# Minibinder variants against Algibacter nicotinic acid mononucleotide adenyltransferase

The starting design is a 70-residue, three-helix minibinder that lies across strands and loops of nicotinic acid mononucleotide adenyltransferase from Algibacter and against its N-terminal helix. All structures and outcomes here come from computation, not experiment.

Target sequence: MKNILIIAIALFTSITFAQKEKSLTLNKETNQIDAIYYHDNGEVSQTGAFTADGKLDGKWVSFDEAGEKTTVAYYKEGKKVGKWIHFIDGKKKVVNYENNVASL

Starting binder: MSYDEIFLIALRLANGDPKDGLKRLRNFLEGEKENGLFESKESEELIDAALSALDALLAADDAEEAEESQ

The predicted pose of the binder on its target:
């Protein structure tokens, strides 16, 4: 009993310590969890949403520490979908996904 | 750190559906891992350990339910 409780406390502590700085808000219009994540310098690192059951959903945008977009991504129920844009050295790389599978 | 995330999970657990709360937490952590929402390799290892522990808890609960469903 004591060992199980100690393990559970350690697990909870580890999850808390490992978490990136963020802000999560229930969006009552969409019934999803809107998310903003931050770099160590306080600038936004990613924005997007989770479904009510915790899966990545909709448009996710990533930024570097200077505030420039690095990725525009789309998810549906935790799976990669749609047109993904990666910004690499001032150039765009486009990958299209259907249900986690990249297509040409 | 956002208390809203922990609060939502706690509400599901307190509402008498702790398995659903654990599944939601697992989904959330898996999504953070997929999207690279951690600062270091050490943080990634802690998230992986948490996912393994959640999978074990959910598997143990499924086995108990199957045994009781005779």

The binder's second helix makes most of the contacts. Its F28 rests against target K22, L24 and F50, while its E32 and E34 form salt bridges with target K22 and K80. Helix 3 runs along target L11, I15 and A18. Each design applies swaps to the binder ranked best so far, the current lead.

## M1->R, L8->S and S43->G

Binder M1 grazes target E21 and K22, L8 in helix 1 has no stable partner, and S43 in helix 3 touches target A18. On a quick pass, the predicted effect seems neutral, and the start remains the lead. None of the new residues holds a contact, suggesting that the A18 contact contributes little.

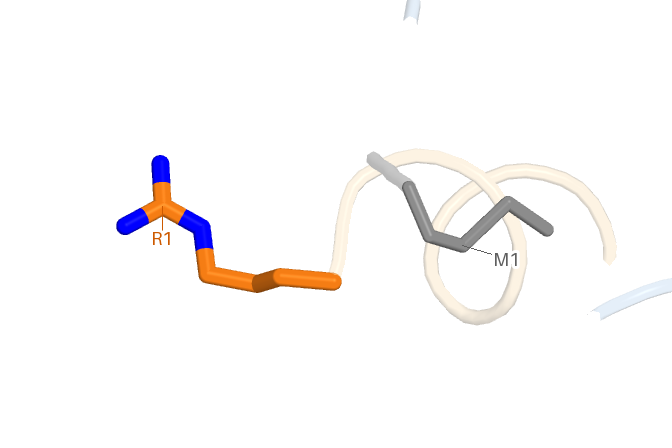
M1->R, with the old binder laid onto the new pose; old side chains are gray, new ones orange and target residues blue, though none is near enough here. These views use one predicted model apiece and draw its polar contacts as dashes; only those that persist from model to model count as bonds in the text.

## M1->Q and N27->R

The loosely placed M1 changes along with N27 in helix 2, which hydrogen-bonds to the backbone of target D53 and touches G54 and K55. What the pair does is sharply reduce predicted binding, so it is dropped. The binder cannot be placed reliably. Arginine beside target K55 might cause repulsion, but neither swap is isolated.

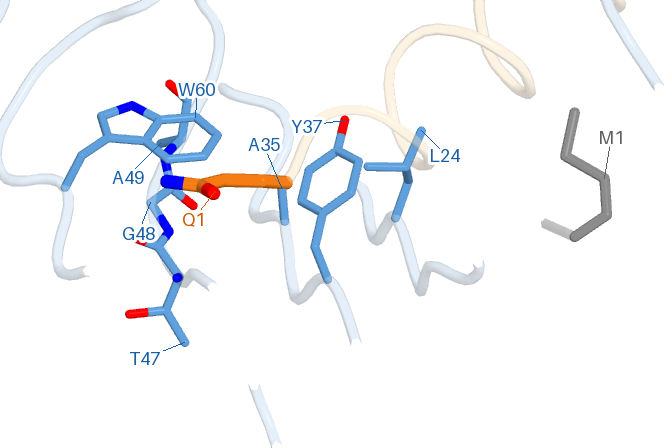
M1->Q, laid onto the earlier design's pose, with target residues including L24, Y37 and W60.

## N35->Q and D61->I

N35 in helix 2 hydrogen-bonds to target Q46 and Y75, while D61 in helix 3 has no lasting contact. In the computational screen, these swaps are predicted to strengthen binding, and this becomes the current lead. Binder Q35 keeps those bonds and adds packing against target L56, W60 and Y75. Its extra methylene plausibly reaches this hydrophobic patch, although I61, still without a partner, could also contribute.

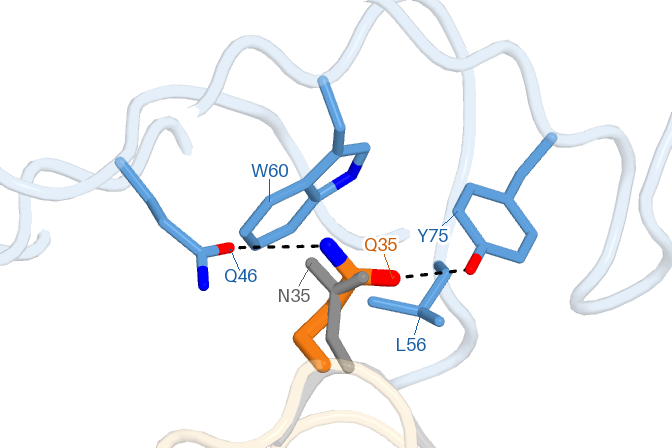
N35->Q with target Q46, L56, W60 and Y75.

## R24->Y

R24 in helix 2 hydrogen-bonds to the backbone of target A52 and leans on D53. With tyrosine entered here, computed affinity worsens greatly, and arginine stays. The ring meets target D53 and G54, the hydrogen bond disappears, and binder E39 loses its salt bridge to target K20 as the pose shifts. A rigid ring may fit this loop poorly.

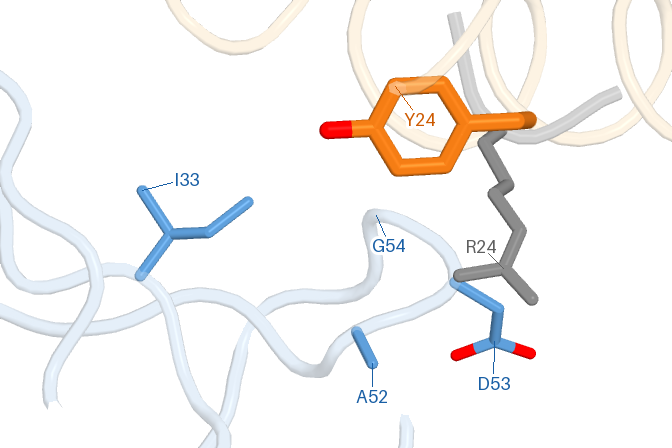
R24->Y with target I33, A52, D53 and G54.

## L37->Y

Binder L37, in the loop after helix 2, sits against target K20, Y37 and Q46. At first pass, tyrosine seems to hurt modelled binding, so the lead stands. It hydrogen-bonds to the backbone of target K20 and reaches Q19 and K22, but leaves Q46. Leucine probably fits the original niche better.

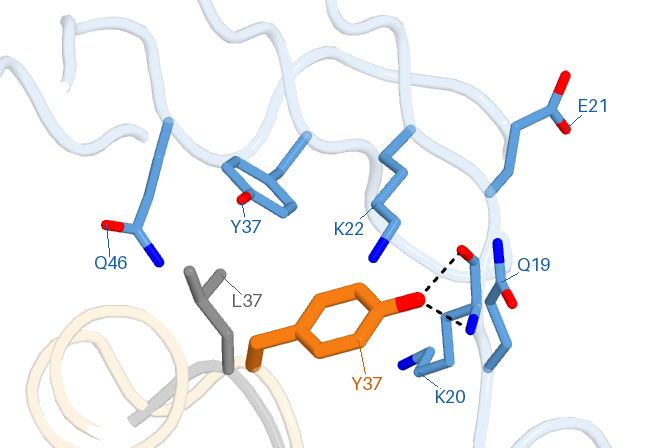
Binder L37->Y with target Q19, K20, K22, Y37 and Q46.

## E32->Y

E32 in helix 2 pairs with target K22 and hydrogen-bonds to target Y37. Basically, this swap cuts predicted binding severely and is set aside. Tyrosine bonds to target Q19 and Y37 and reaches F50, but the binder shifts. The added contacts apparently cannot replace the lost charge pair.

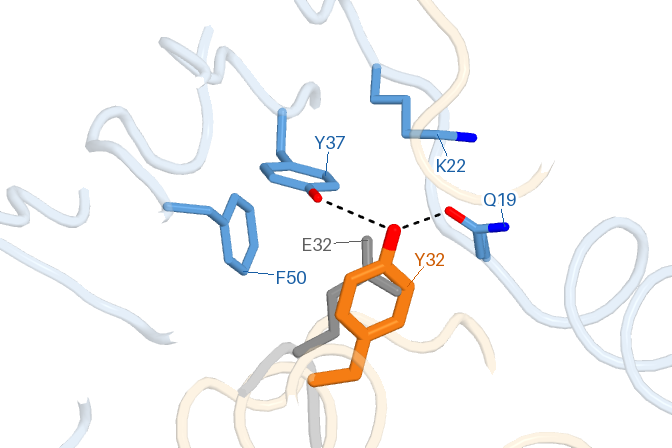
E32->Y with target Q19, K22, Y37 and F50.

## R24->A and E32->Q

Binder R24 holds the backbone of target A52, and E32 bridges to target K22. The screen predicts weaker binding with both replaced, leaving the lead unchanged. In a shifted pose, alanine touches only target D53, while glutamine bonds to target Q19 and Y37 without a salt bridge. Since glutamine nearly matches glutamate in shape, charge is a likely cause, though the alanine may share responsibility.

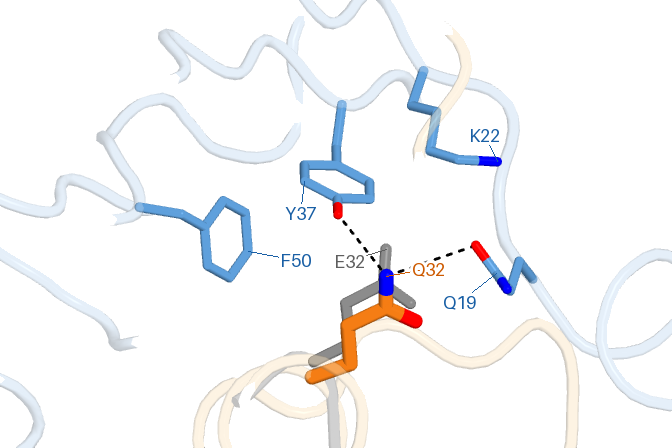
E32->Q with target Q19, K22, Y37 and F50.

## L13->M and E32->W

L13 in helix 1 touches target A52, and E32 engages target K22 and Y37. Expected affinity after both swaps is far worse, and neither is kept. No dependable pose emerges, so contacts cannot explain the result, though losing the acid is again a plausible cause.

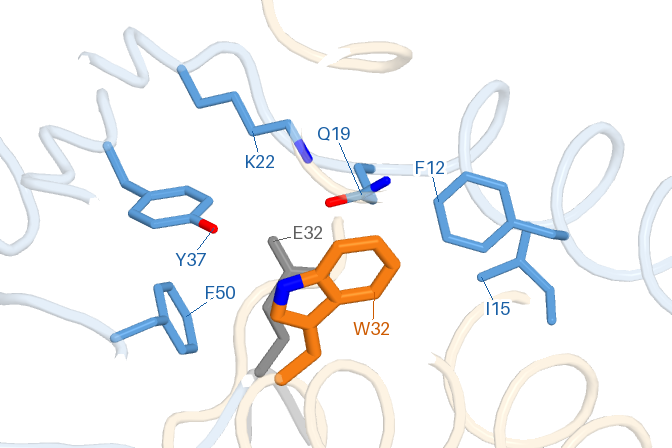
E32->W with target residues including Q19, K22, Y37 and F50.

## D4->A and L54->T

D4 in helix 1 has no settled contact, and L54 in helix 3 rests on target L11. A quick look at the prediction suggests that the pair helps binding, and both carry forward. Binder A4 meets target F12 and T13, T54 only brushes F12, and the pose shifts, bringing binder Y3 onto target I15 and F7 onto target A8. Removing a charge may let helix 1 settle against the hydrophobic target helix.

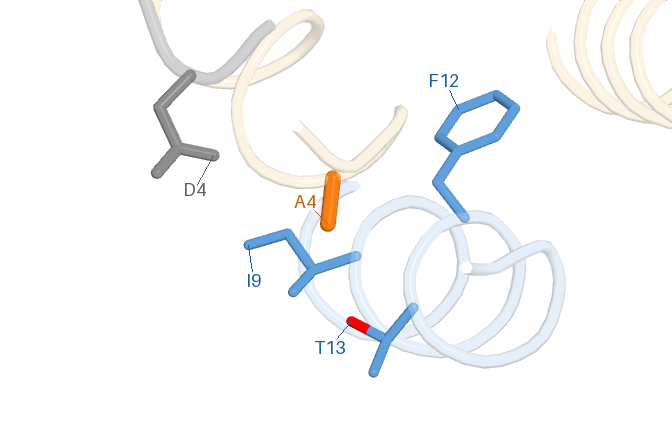
D4->A, with the old binder laid onto the new pose, beside target I9, F12 and T13.

## L46->Q

Binder L46 in helix 3 contacts target I15, A18 and Q19. What glutamine does here is boost predicted binding, giving a new lead. It retains only the contact with target I15, so packing does not explain the gain. A polar side chain may simply suit this spot.

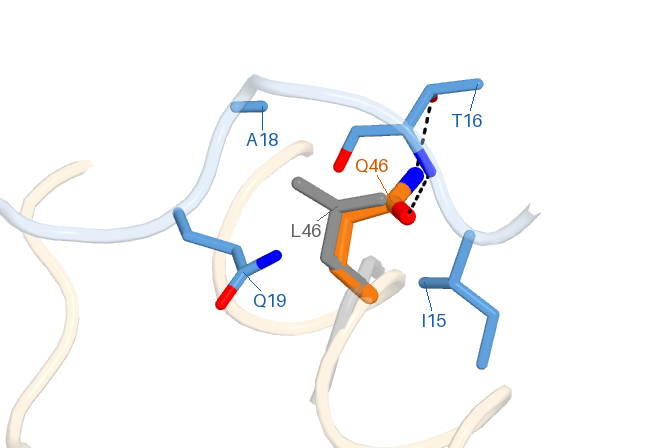
Binder L46->Q with target I15, T16, A18 and Q19.

## F38->T

Binder loop residue F38 only skims target K20. In the screen, threonine is predicted to weaken binding, so phenylalanine remains. T38 has no persistent contact. So small an interface change hardly accounts for the loss; perhaps the ring supports the binder's own loop.

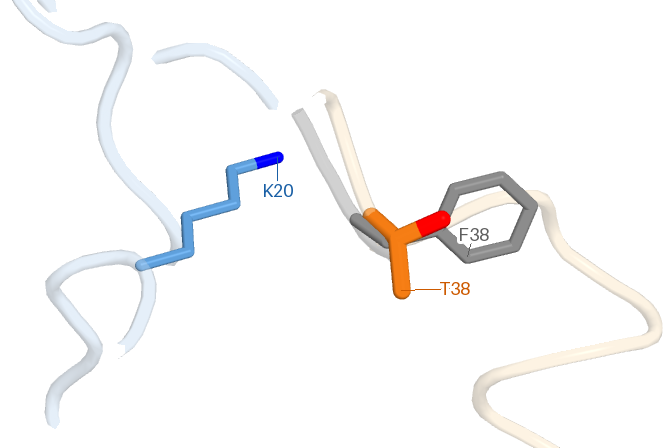
F38->T with target K20.

## M1->Q and A53->F

Binder M1 now lies on target L24, and A53 in helix 3 just reaches target L11 and F12. With these swaps in, computed affinity is roughly maintained, and the current lead stays. Glutamine bonds to the backbone of target L24, and phenylalanine covers target L11, F12 and I15. Binder E39 loses packing against target K20, which may offset these additions.

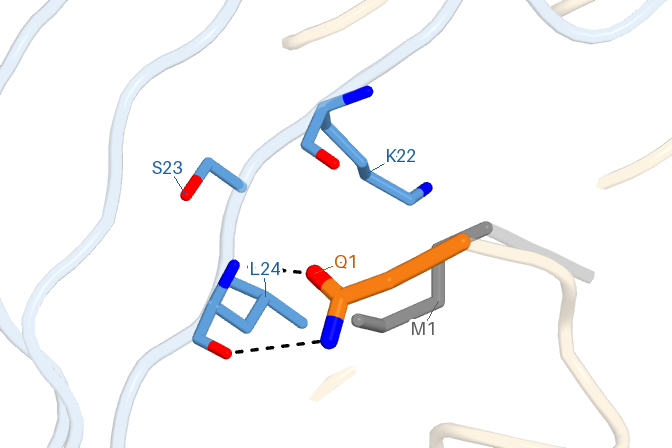
M1->Q with target K22, S23 and L24.

## G31->Y and L57->V

G31 in helix 2 lightly contacts target L56, while L57 in helix 3 nestles among target I4, A8, L11 and F12. On a quick pass, the pair seems to hurt predicted binding badly and is discarded. Tyrosine meets target K55 and G78, and valine keeps only target A8. Crowding at the first site and lost reach at the second could both matter.

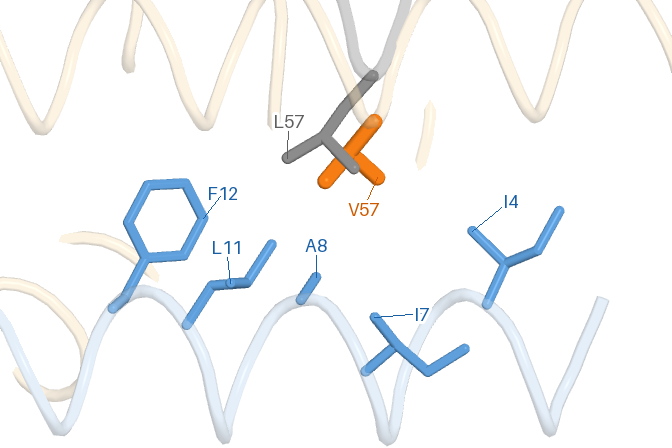
L57->V with target I4, I7, A8, L11 and F12.

## A10->F, N27->Y and S43->E

A10 in helix 1 lacks a regular partner, N27 bonds to the backbone of target D53, and S43 now grazes target A18, Q19 and K20. What the trio does is raise modelled affinity, making this the current lead. Binder F10 reaches target I33 and G54, Y27 stays on target G54 and K55 without the hydrogen bond, and E43 meets target K20, though near the like-charged D40. Added aromatic packing is a reasonable explanation, but no single swap can be credited.

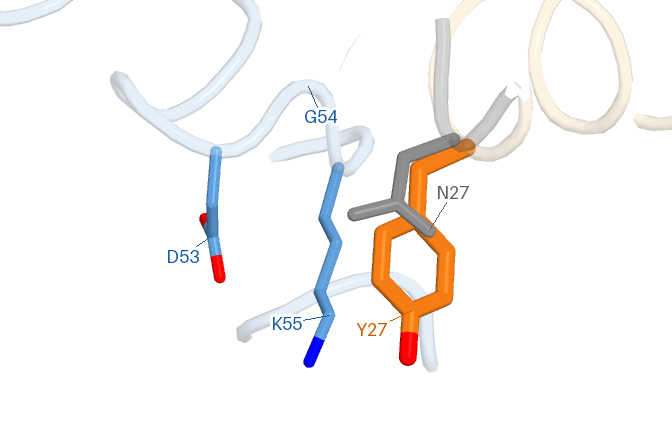
N27->Y with target D53, G54 and K55.

## A4->M, R24->M and E39->D

Binder A4 touches target F12, R24 bonds to target A52, and loop residue E39 engages target K20 and H39. The screen predicts essentially unchanged binding, and the swaps are not adopted. The methionines keep contact with target F12 and D53, and aspartate retains the K20 salt bridge. The bonds to target A52 and H39 vanish, suggesting that neither is essential here.

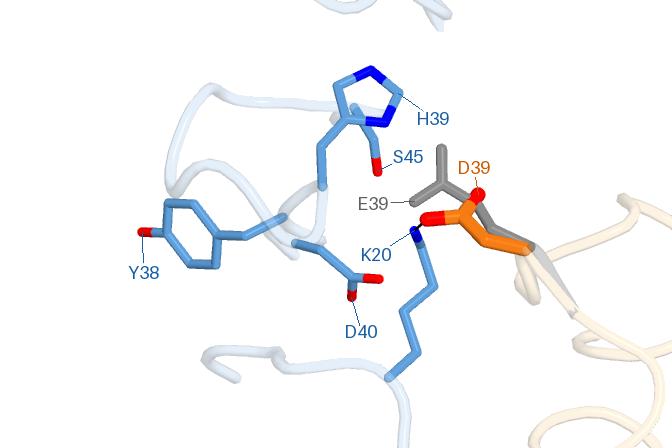
E39->D with target K20, Y38, H39, D40 and S45.

## T54->I, L57->I and I61->Y

Along helix 3, T54 brushes target F12, L57 contacts target I4, I7, A8, L11 and F12, and I61 touches target I4. Predicted affinity for this design worsens, so the lead holds. Binder I54 settles on target F12 and Y61 stays on target I4, but I57 keeps only target A8 and L11. Like valine, isoleucine branches near the backbone and may fill this site less well.

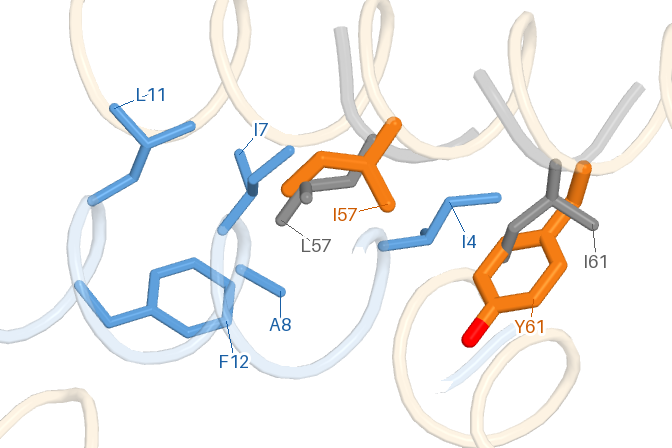
L57->I and I61->Y with target I4, I7, A8, L11 and F12.

## L13->E, F28->L and G31->Y

Binder L13 lies against target L26, I33 and A52, F28 contacts target L24, F50 and G54, and G31 grazes target L56. A quick reading of the prediction shows a large loss of binding, and the swaps are left out. Glutamate retains only target L26, and leucine only target F50. Tyrosine bonds to target Q46, while binder Q35 loses its backbone bond there and E34 its bridge to target K80. The ring may displace its neighbours, compounding the lost hydrophobic packing.

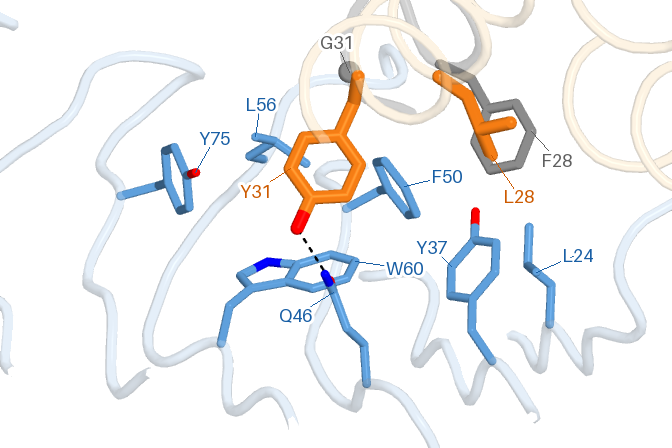
F28->L and G31->Y with target residues including L24, Q46, F50, L56 and W60.

## The resulting binder and what the target favors

The best design overall carries D4->A, A10->F, N27->Y, N35->Q, S43->E, L46->Q, L54->T and D61->I. It is predicted to bind far better than the start, with a confidently modelled interface.

Final binder: MSYAEIFLIFLRLANGDPKDGLKRLRYFLEGEKEQGLFESKEEEEQIDAALSATDALLAAIDAEEAEESQ

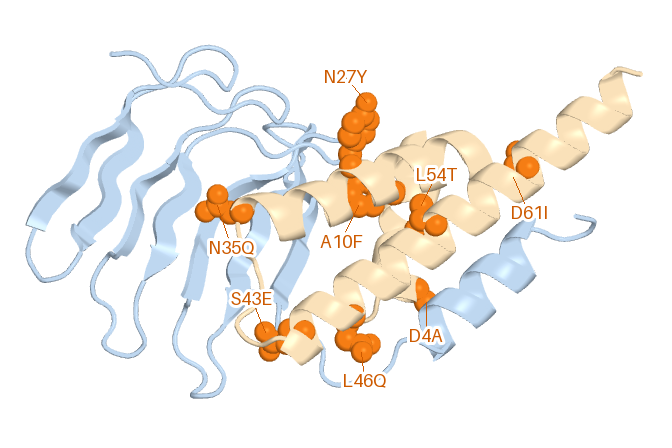
The final complex, with the target pale blue, the binder pale orange and side chains that differ from the start as orange spheres.

The predictions favor hydrophobic cover for the target's N-terminal helix, especially F12, supplied by binder Y3, A4, F7, L22, L25 and L57. Across the target's strands and loops, they favor nonpolar or aromatic side chains at binder positions 10, 13, 27 and 28, though that evidence comes from combined swaps. The main polar anchors are glutamate at 32 facing target K22, glutamine at 35 reaching target Q46 and Y75, and acids at 34 and 39 facing target K80 and K20. Single swaps also support binder L37, F38 and Q46.

The predictions argue against removing the charge at binder position 32 or placing tyrosine at 24 or 37. Designs with tyrosine at 31, arginine at 27, or valine or isoleucine at 57 also fare worse, although those swaps are never tested alone.